Design review of a minibinder against an RsbRD N-terminal domain protein

The target is the RsbT co-antagonist protein RsbRD N-terminal domain-containing protein from Chlorobiaceae, with this sequence: MNREIVQLIREKRQIVLDQWKGYVLSLFPSAMKSATPIAQAIEHGLGDVLDSFETTPEKRTAALSGVIRILAVQSFSPSKSMSVFFALRSILREIGGSGKRQIKQKHWDEFQTSMEQLTLEAFDSYMVHREKIYQLKVDESLRQSFMTRRGTRA

The starting design is a 67-residue minibinder: MTKIEKLIKLLDQMEEARERTVQQMKEARENLSEEEAERRSMELAKEFPETKKDLRRQMAEVLAEPN

Co-folded model of the target and the binder:
Amino acid sequence: MNREIVQLIREKRQIVLDQWKGYVLSLFPSAMKSATPIAQAIEHGLGDVLDSFETTPEKRTAALSGVIRILAVQSFSPSKSMSVFFALRSILREIGGSGKRQIKQKHWDEFQTSMEQLTLEAFDSYMVHREKIYQLKVDESLRQSFMTRRGTRA
Amino acid sequence: MTKIEKLIKLLDQMEEARERTVQQMKEARENLSEEEAERRSMELAKEFPETKKDLRRQMAEVLAEPN
């Protein structure tokens, strides 16, 4: 990760986190309130992702997994869920462009590459969770049919 | 369109196929006899794995593309 982008995140952490959390909460059908347990878990997970840019790949993977687990159980489309990571890019470019720092396009391009890799890791985690959810729904649907048709009673 | 955008689009298609399968099972239970609904639901459960296999193949092809 480019050191100038990492420093931008560090200097503007709360502003970045607030905007990023606001985007994610807006994806919920009725706009999730910030005081709910889910919103607090999202805020923690997004904060961990922001902090992970200075840490090991293991900590980054754990932070991503925490956020993806929450998103994958919602009824969001994959595009909406993955948009969370594109939103960070946009938020940082806006904050960095309006600040007094002049971050060269080369550094934004390097950050874009890093964000694509982050999104691929999120994609892999998301696929695993969605397949598990689907299989549970199918198993339940088949069990309901078997119990009704065969006369199985509890 | 980037590799990751292509992958996300394929993932959207996979989720749409999952949702359609589950919805069609629900419709079978609502509209068919119990025996017919069970048979239809088993057919649907066998069809989706083939769709998933095709979409996963397409995802592998996207990952193999030169950048």

The site is mostly helical. At one end, binder I4, L7, I8 and L11 cover a hydrophobic patch that includes target P78, M82, F86, L120 and F123. In the middle, target Y134 sits beside the charged R130 and E131, and the far end runs from V138 to R149. Both binder helices take part. Throughout, residues numbered 75 and above belong to the target, and lower numbers to the binder.

All structures and outcomes are computed, so each verdict describes a predicted interface that no experiment has tested.

Trial 1 combines E15→W and M59→F. In the first helix, E15 touches target P78 and forms a salt bridge with R130, while M59, in the second, lies against F123 and M127. The pair is predicted to be deleterious. W15 spreads over S77, P78, Y126 and R130 and hydrogen bonds to Y126, but F59 finds no lasting partner. The lost charge pair and methionine packing may both matter. The starting design remains the parent sequence, meaning the best so far.

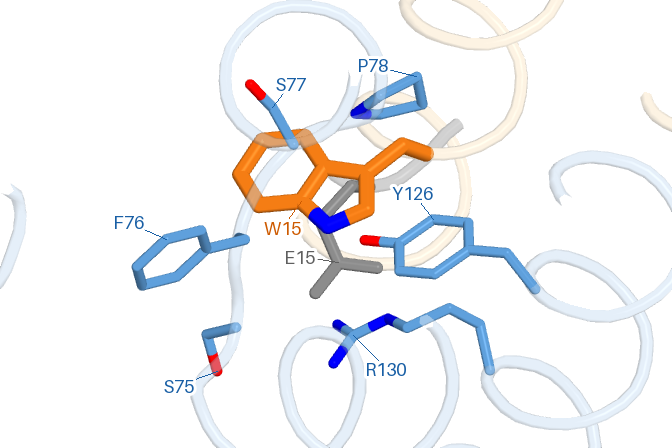
E15→W near target S77, P78, Y126 and R130, with the old side chain gray, the new one orange and target residues blue. Throughout, dashed lines are the polar contacts of just the one model drawn; only those that persist from model to model count as bonds in the text.

Trial 2 makes R18→V and S41→Y. R18 pairs with target E131 and leans on Y134, whereas S41 only grazes L142 and S145. This variant is predicted to be deleterious. V18 contacts Y134 and K137, and Y41 rests on S145. These contacts perhaps fail to repay the loss of the salt bridge and of the hydrogen bond from binder D12 to the S79 backbone.

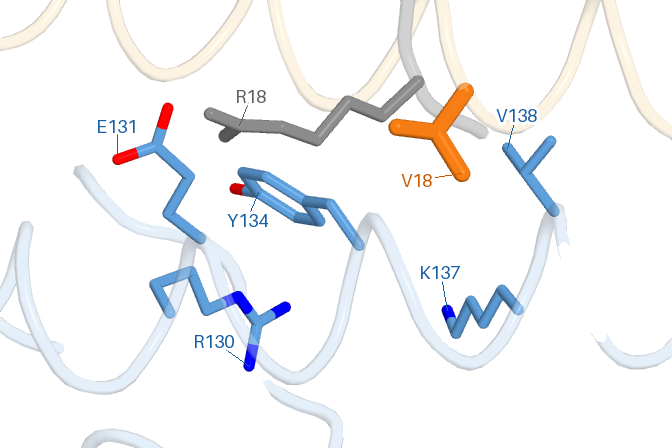
R18→V beside target E131, Y134 and K137.

Trial 3 tests F48→W alone, at a second-helix position that rests on target Y134. The mutation is predicted to be deleterious. The larger ring still reaches only Y134, and binder K52 stops packing against E131. In this setting, the extra bulk seems to disturb a neighbor without gaining a partner.

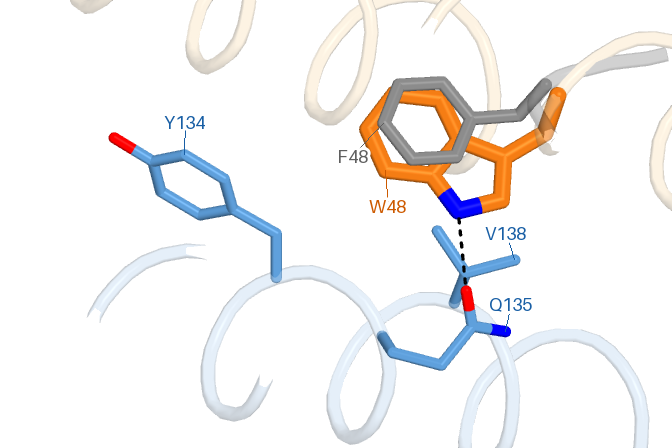
F48→W near target Y134, Q135 and V138, with the old binder laid onto the new pose.

Trial 4 introduces L63→K near the end of the second helix, where the leucine has no consistent target contact. It is predicted to be beneficial, and K63 enters the parent sequence. The lysine forms a salt bridge with target D124. Giving an idle position a complementary charge probably explains the gain, even though binder I4 loses touch with E116.

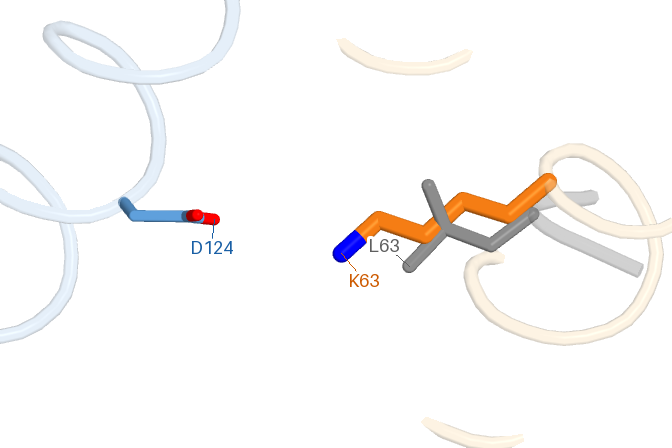
L63→K and target D124.

Trial 5 pairs R18→T with F48→W. R18 contacts target R130 and Y134 and bridges to E131, and F48 also touches Y134. Together they are predicted to be beneficial, and both are carried forward. T18 keeps the Y134 contact, while W48 now reaches Q135 and V138 as well. Since tryptophan alone fares worse in trial 3, its value appears to depend on context. A shorter residue at 18 may let it settle, although this parent also carries K63.

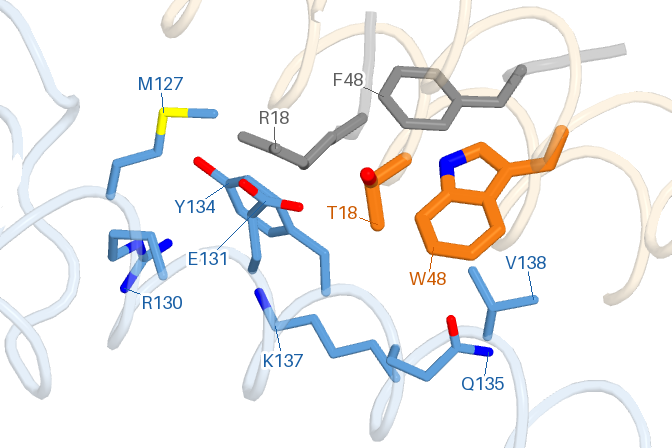
R18→T and F48→W around target E131, Y134, Q135 and V138.

Trial 6 makes D12→T and M59→R. D12 touches target P78 and hydrogen bonds to both the backbone and side chain of S79, and M59 lies on F123 and M127. The result is predicted to be strongly deleterious. T12 merely brushes P78, while R59 pairs with D124 and keeps M127 but leaves F123. Binder I4 and I8 lose F123 too, so the cost plausibly combines missing hydrogen bonds with a poorly covered aromatic ring.

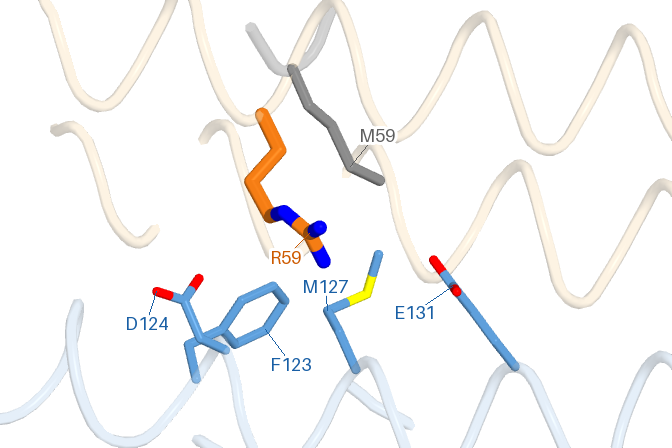
M59→R among target F123, D124, M127 and E131.

Trial 7 brings D12→F and W48→M, changing the aspartate at target P78 and S79 and the tryptophan over Y134, Q135 and V138. The combination is predicted to be deleterious. Neither replacement holds a steady contact, and binder E15 loses its hydrogen bond to Y134. Two likely anchors disappear at once, so their shares cannot be separated.

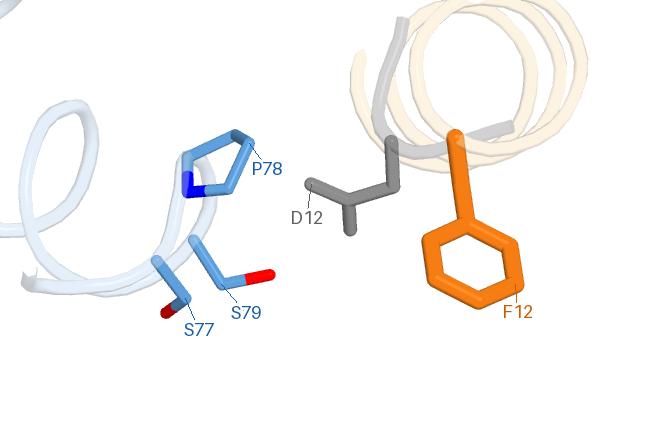
D12→F beside target S77, P78 and S79.

Trial 8 changes the far end with R29→H and E38→M. R29 hydrogen bonds to target S141, Q144 and S145, while E38 lies against F146 and forms a salt bridge with R149. These mutations are predicted to be deleterious. H29 retains only S145, and M38 touches S145 and F146 with no charge pair. Histidine is probably too short to reproduce the arginine's network, though this trial does not isolate it.

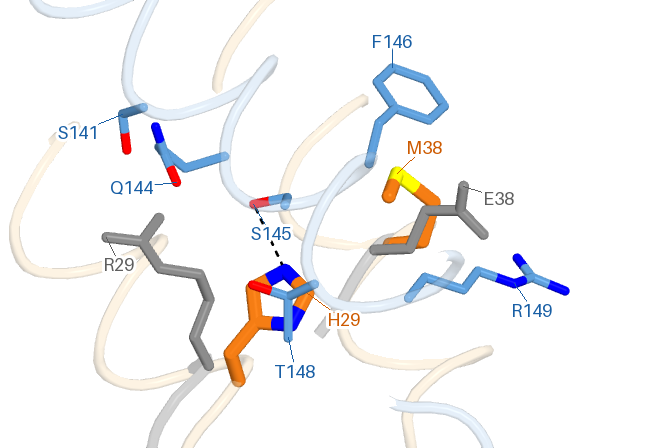
R29→H and E38→M along target S141, Q144, S145, F146 and R149.

In trial 9, L7→V accompanies T18→W. L7 sits on target F123, and T18 on Y134. The effect is predicted to be strongly deleterious. V7 touches L120 and F123, and W18 touches Y134 and K137, so the local contacts do not explain the drop. Elsewhere, packing is lost between I8 and F123, D12 and P78, and V22 and S141, which may mean that the whole first helix sits less well.

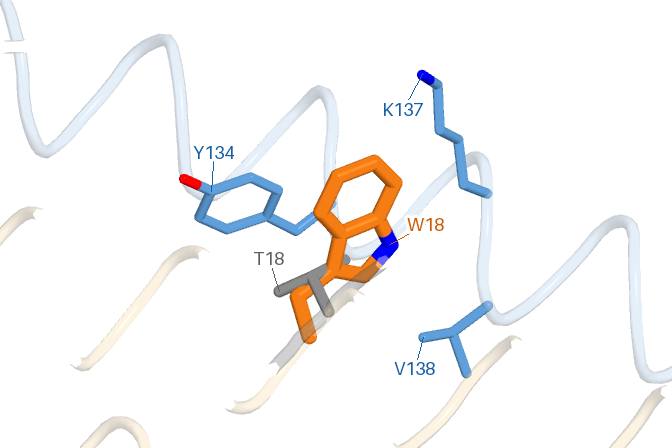
T18→W near target Y134, K137 and V138.

Trial 10 makes L11→G and M14→Q. L11 nestles among target P78, F123, Y126 and M127, and M14 contacts E131 and Y134. The pair is predicted to be beneficial and joins the parent sequence. G11 hardly reaches the target, while Q14 keeps both of the methionine's partners and adds a hydrogen bond to E131. A polar amide may suit that acidic neighbor, and removing the leucine may ease crowding, but neither mutation can be credited alone.

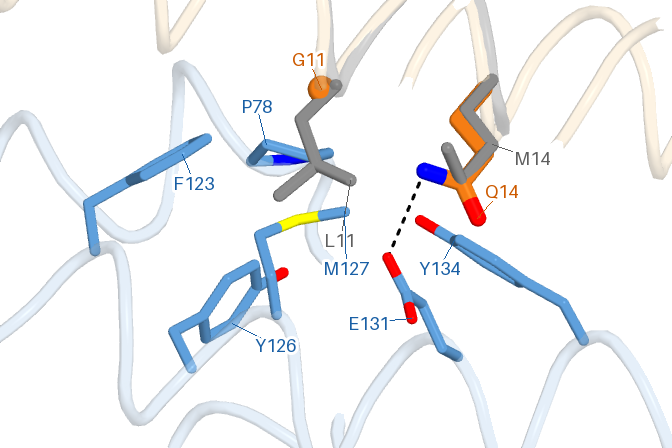
L11→G and M14→Q facing target P78, F123, Y126, M127, E131 and Y134.

Trial 11 applies G11→L and Q14→V to the barely engaged glycine and to the glutamine that meets target E131 and Y134. This is predicted to be deleterious. Leucine regains its earlier contacts, but V14 touches only Y134. Restored packing at 11 evidently cannot carry the variant, which is consistent with a useful role for the hydrogen bond from Q14 to E131.

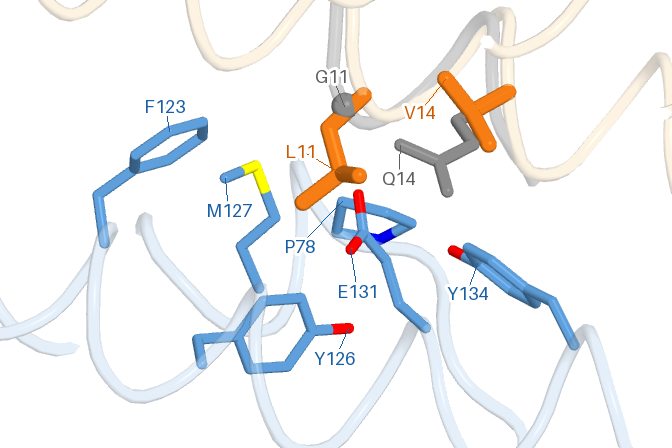
G11→L and Q14→V facing target P78, F123, Y126, M127, E131 and Y134.

Trial 12 is the single mutation W48→I, replacing the ring that spans target Y134, Q135 and V138. It is predicted to be deleterious. Isoleucine reaches only V138, and binder Q14 loses its packing against E131. In this parent, the broad indole appears to cover a surface that a short, branched side chain cannot.

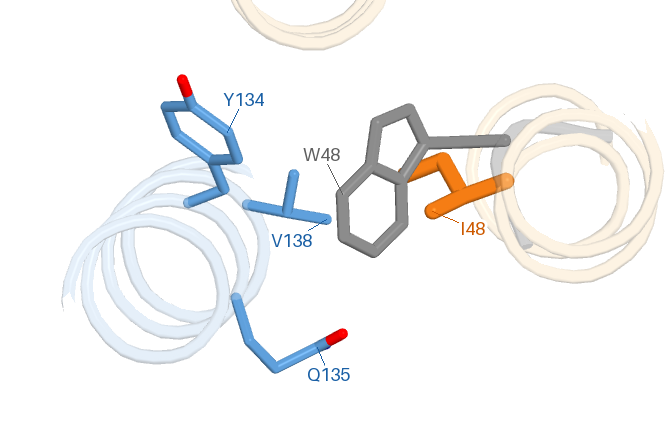
W48→I against target Y134, Q135 and V138.

Trial 13 tests G11→S, where glycine makes only glancing contact with target P78, F123, M127 and Y134. Serine is predicted to be deleterious. It fits against P78, F123 and M127, but binder D12 loses its hydrogen bonds to S79 and I8 leaves F123. The neighboring anchor may be the real cost. Size alone is an unlikely cause, because those bonds coexist with leucine in the starting design.

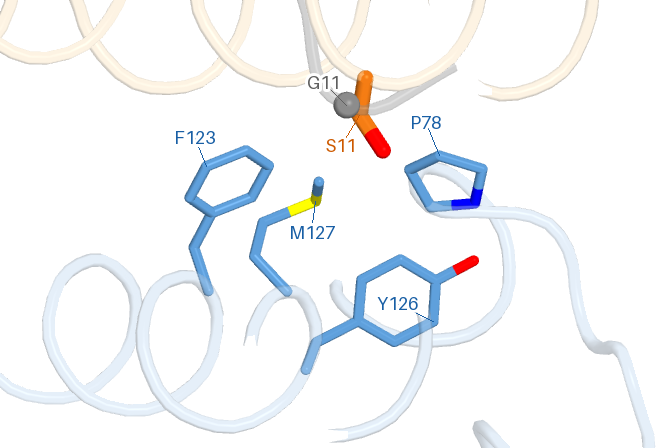
G11→S among target P78, F123, Y126 and M127.

Trial 14 makes T18→I, at the threonine resting on target Y134. The change is predicted to be deleterious. Isoleucine keeps Y134 and adds V138, but packing is lost between V22 and V138, M25 and L142, and Q14 and E131. The larger side chain seems to gain its contact at its neighbors' expense.

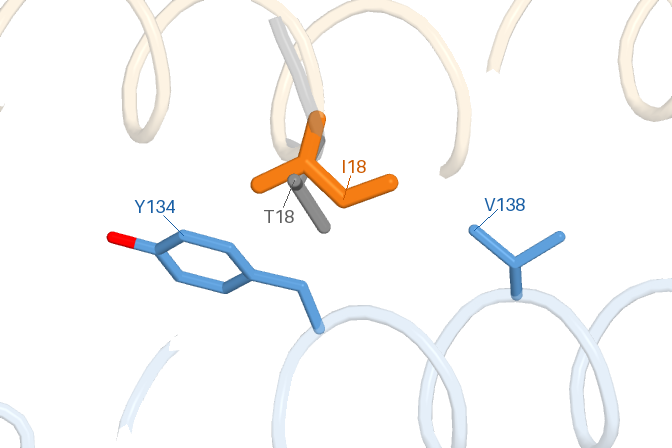
T18→I beside target Y134 and V138.

Trial 15 combines E15→P and K63→M. E15 touches target P78, pairs with R130 and hydrogen bonds to Y134, while K63 pairs with D124. The variant is predicted to be deleterious. P15 keeps only nonpolar contact with P78 and Y134, and M63 just skims L120. Losing both salt bridges is a likely cause, and proline may also strain the first helix.

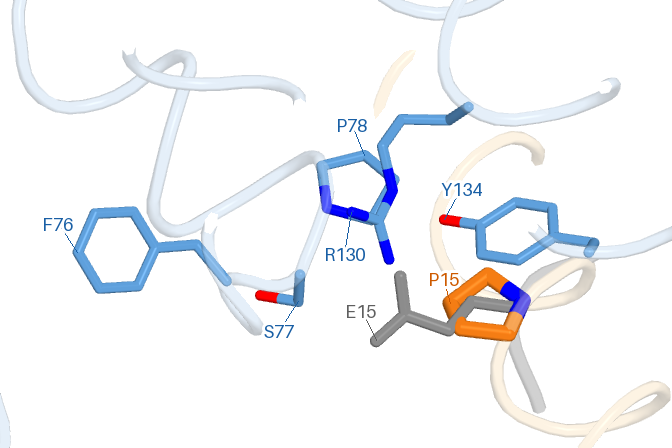
E15→P near target P78, R130 and Y134.

Trial 16 makes D12→V and S41→H. D12 lies against target P78 and hydrogen bonds to S79, and S41 now hydrogen bonds to S145. Together the mutations are predicted to be deleterious. H41 preserves the S145 bond, whereas V12 keeps only P78, and binder E15 loses its bond to Y134. Suspicion falls mainly on position 12, since valine has no side-chain oxygen to offer S79.

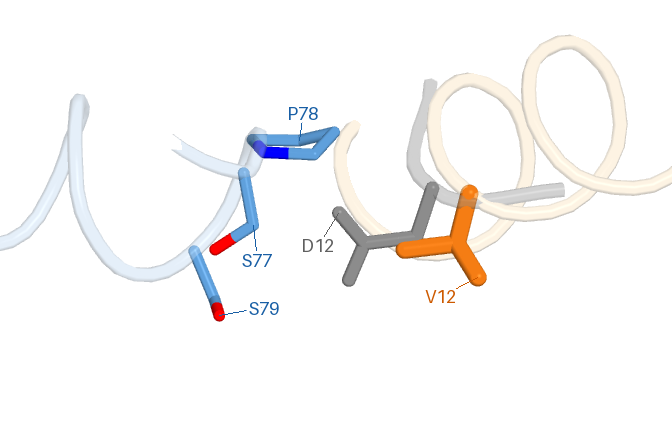
D12→V beside target S77, P78 and S79.

Trial 17 tests E38→L, replacing the glutamate that lies on target F146 and pairs with R149. It is predicted to be neutral, and the parent sequence keeps E38. Leucine contacts S145, F146 and R149, while binder M42 loses F146 and A45 loses L142. Nonpolar contact may roughly offset these losses and the missing salt bridge. That tolerance hints that R29→H is the costlier mutation in trial 8.

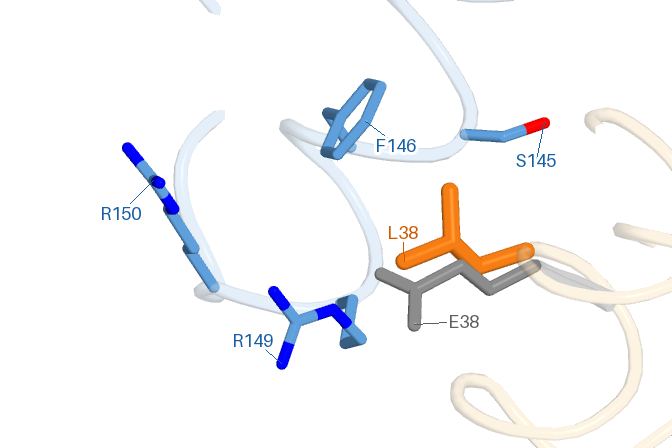
E38→L near target S145, F146, R149 and R150.

The best design overall carries L11→G, M14→Q, R18→T, F48→W and L63→K. Its interface is modelled with confidence and is predicted to be far better than that of the start. Its sequence is: MTKIEKLIKLGDQQEEATERTVQQMKEARENLSEEEAERRSMELAKEWPETKKDLRRQMAEVKAEPN

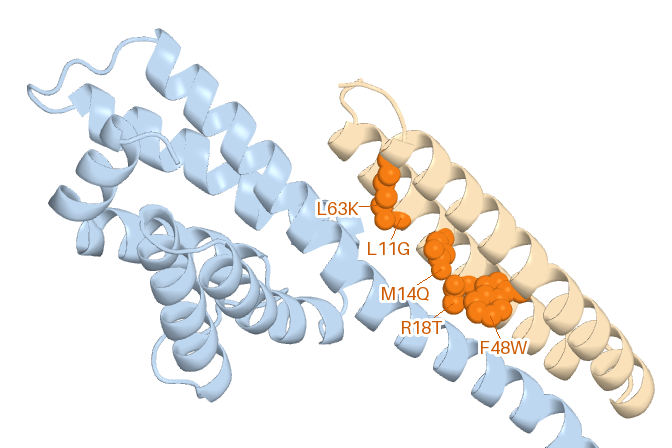
The final complex, with the target pale blue, the binder pale orange and side chains that differ from the start as orange spheres.

The predictions favor a binder that covers the patch around target F86 and F123 with hydrophobic side chains at 4, 7, 8 and 59, and places matching polar groups nearby. These are aspartate at 12 for target S79, glutamine at 14 for E131, glutamate at 15 for R130 and Y134, and lysine at 63 for D124. Among them, only the lysine is supported by an isolated mutation. Around Y134 and V138, the favored arrangement is a broad tryptophan at 48 together with a compact threonine at 18. At the far end, a long hydrogen-bond donor such as arginine at 29 appears to suit S141, Q144 and S145, while position 38 accepts either glutamate or leucine.

The predictions disfavor enlarging T18, shrinking W48 and replacing G11 with serine, as well as every tested variant that gives up D12 or E15. They also suggest caution with added bulk, since a new contact on this target often comes with the loss of others along the same helix.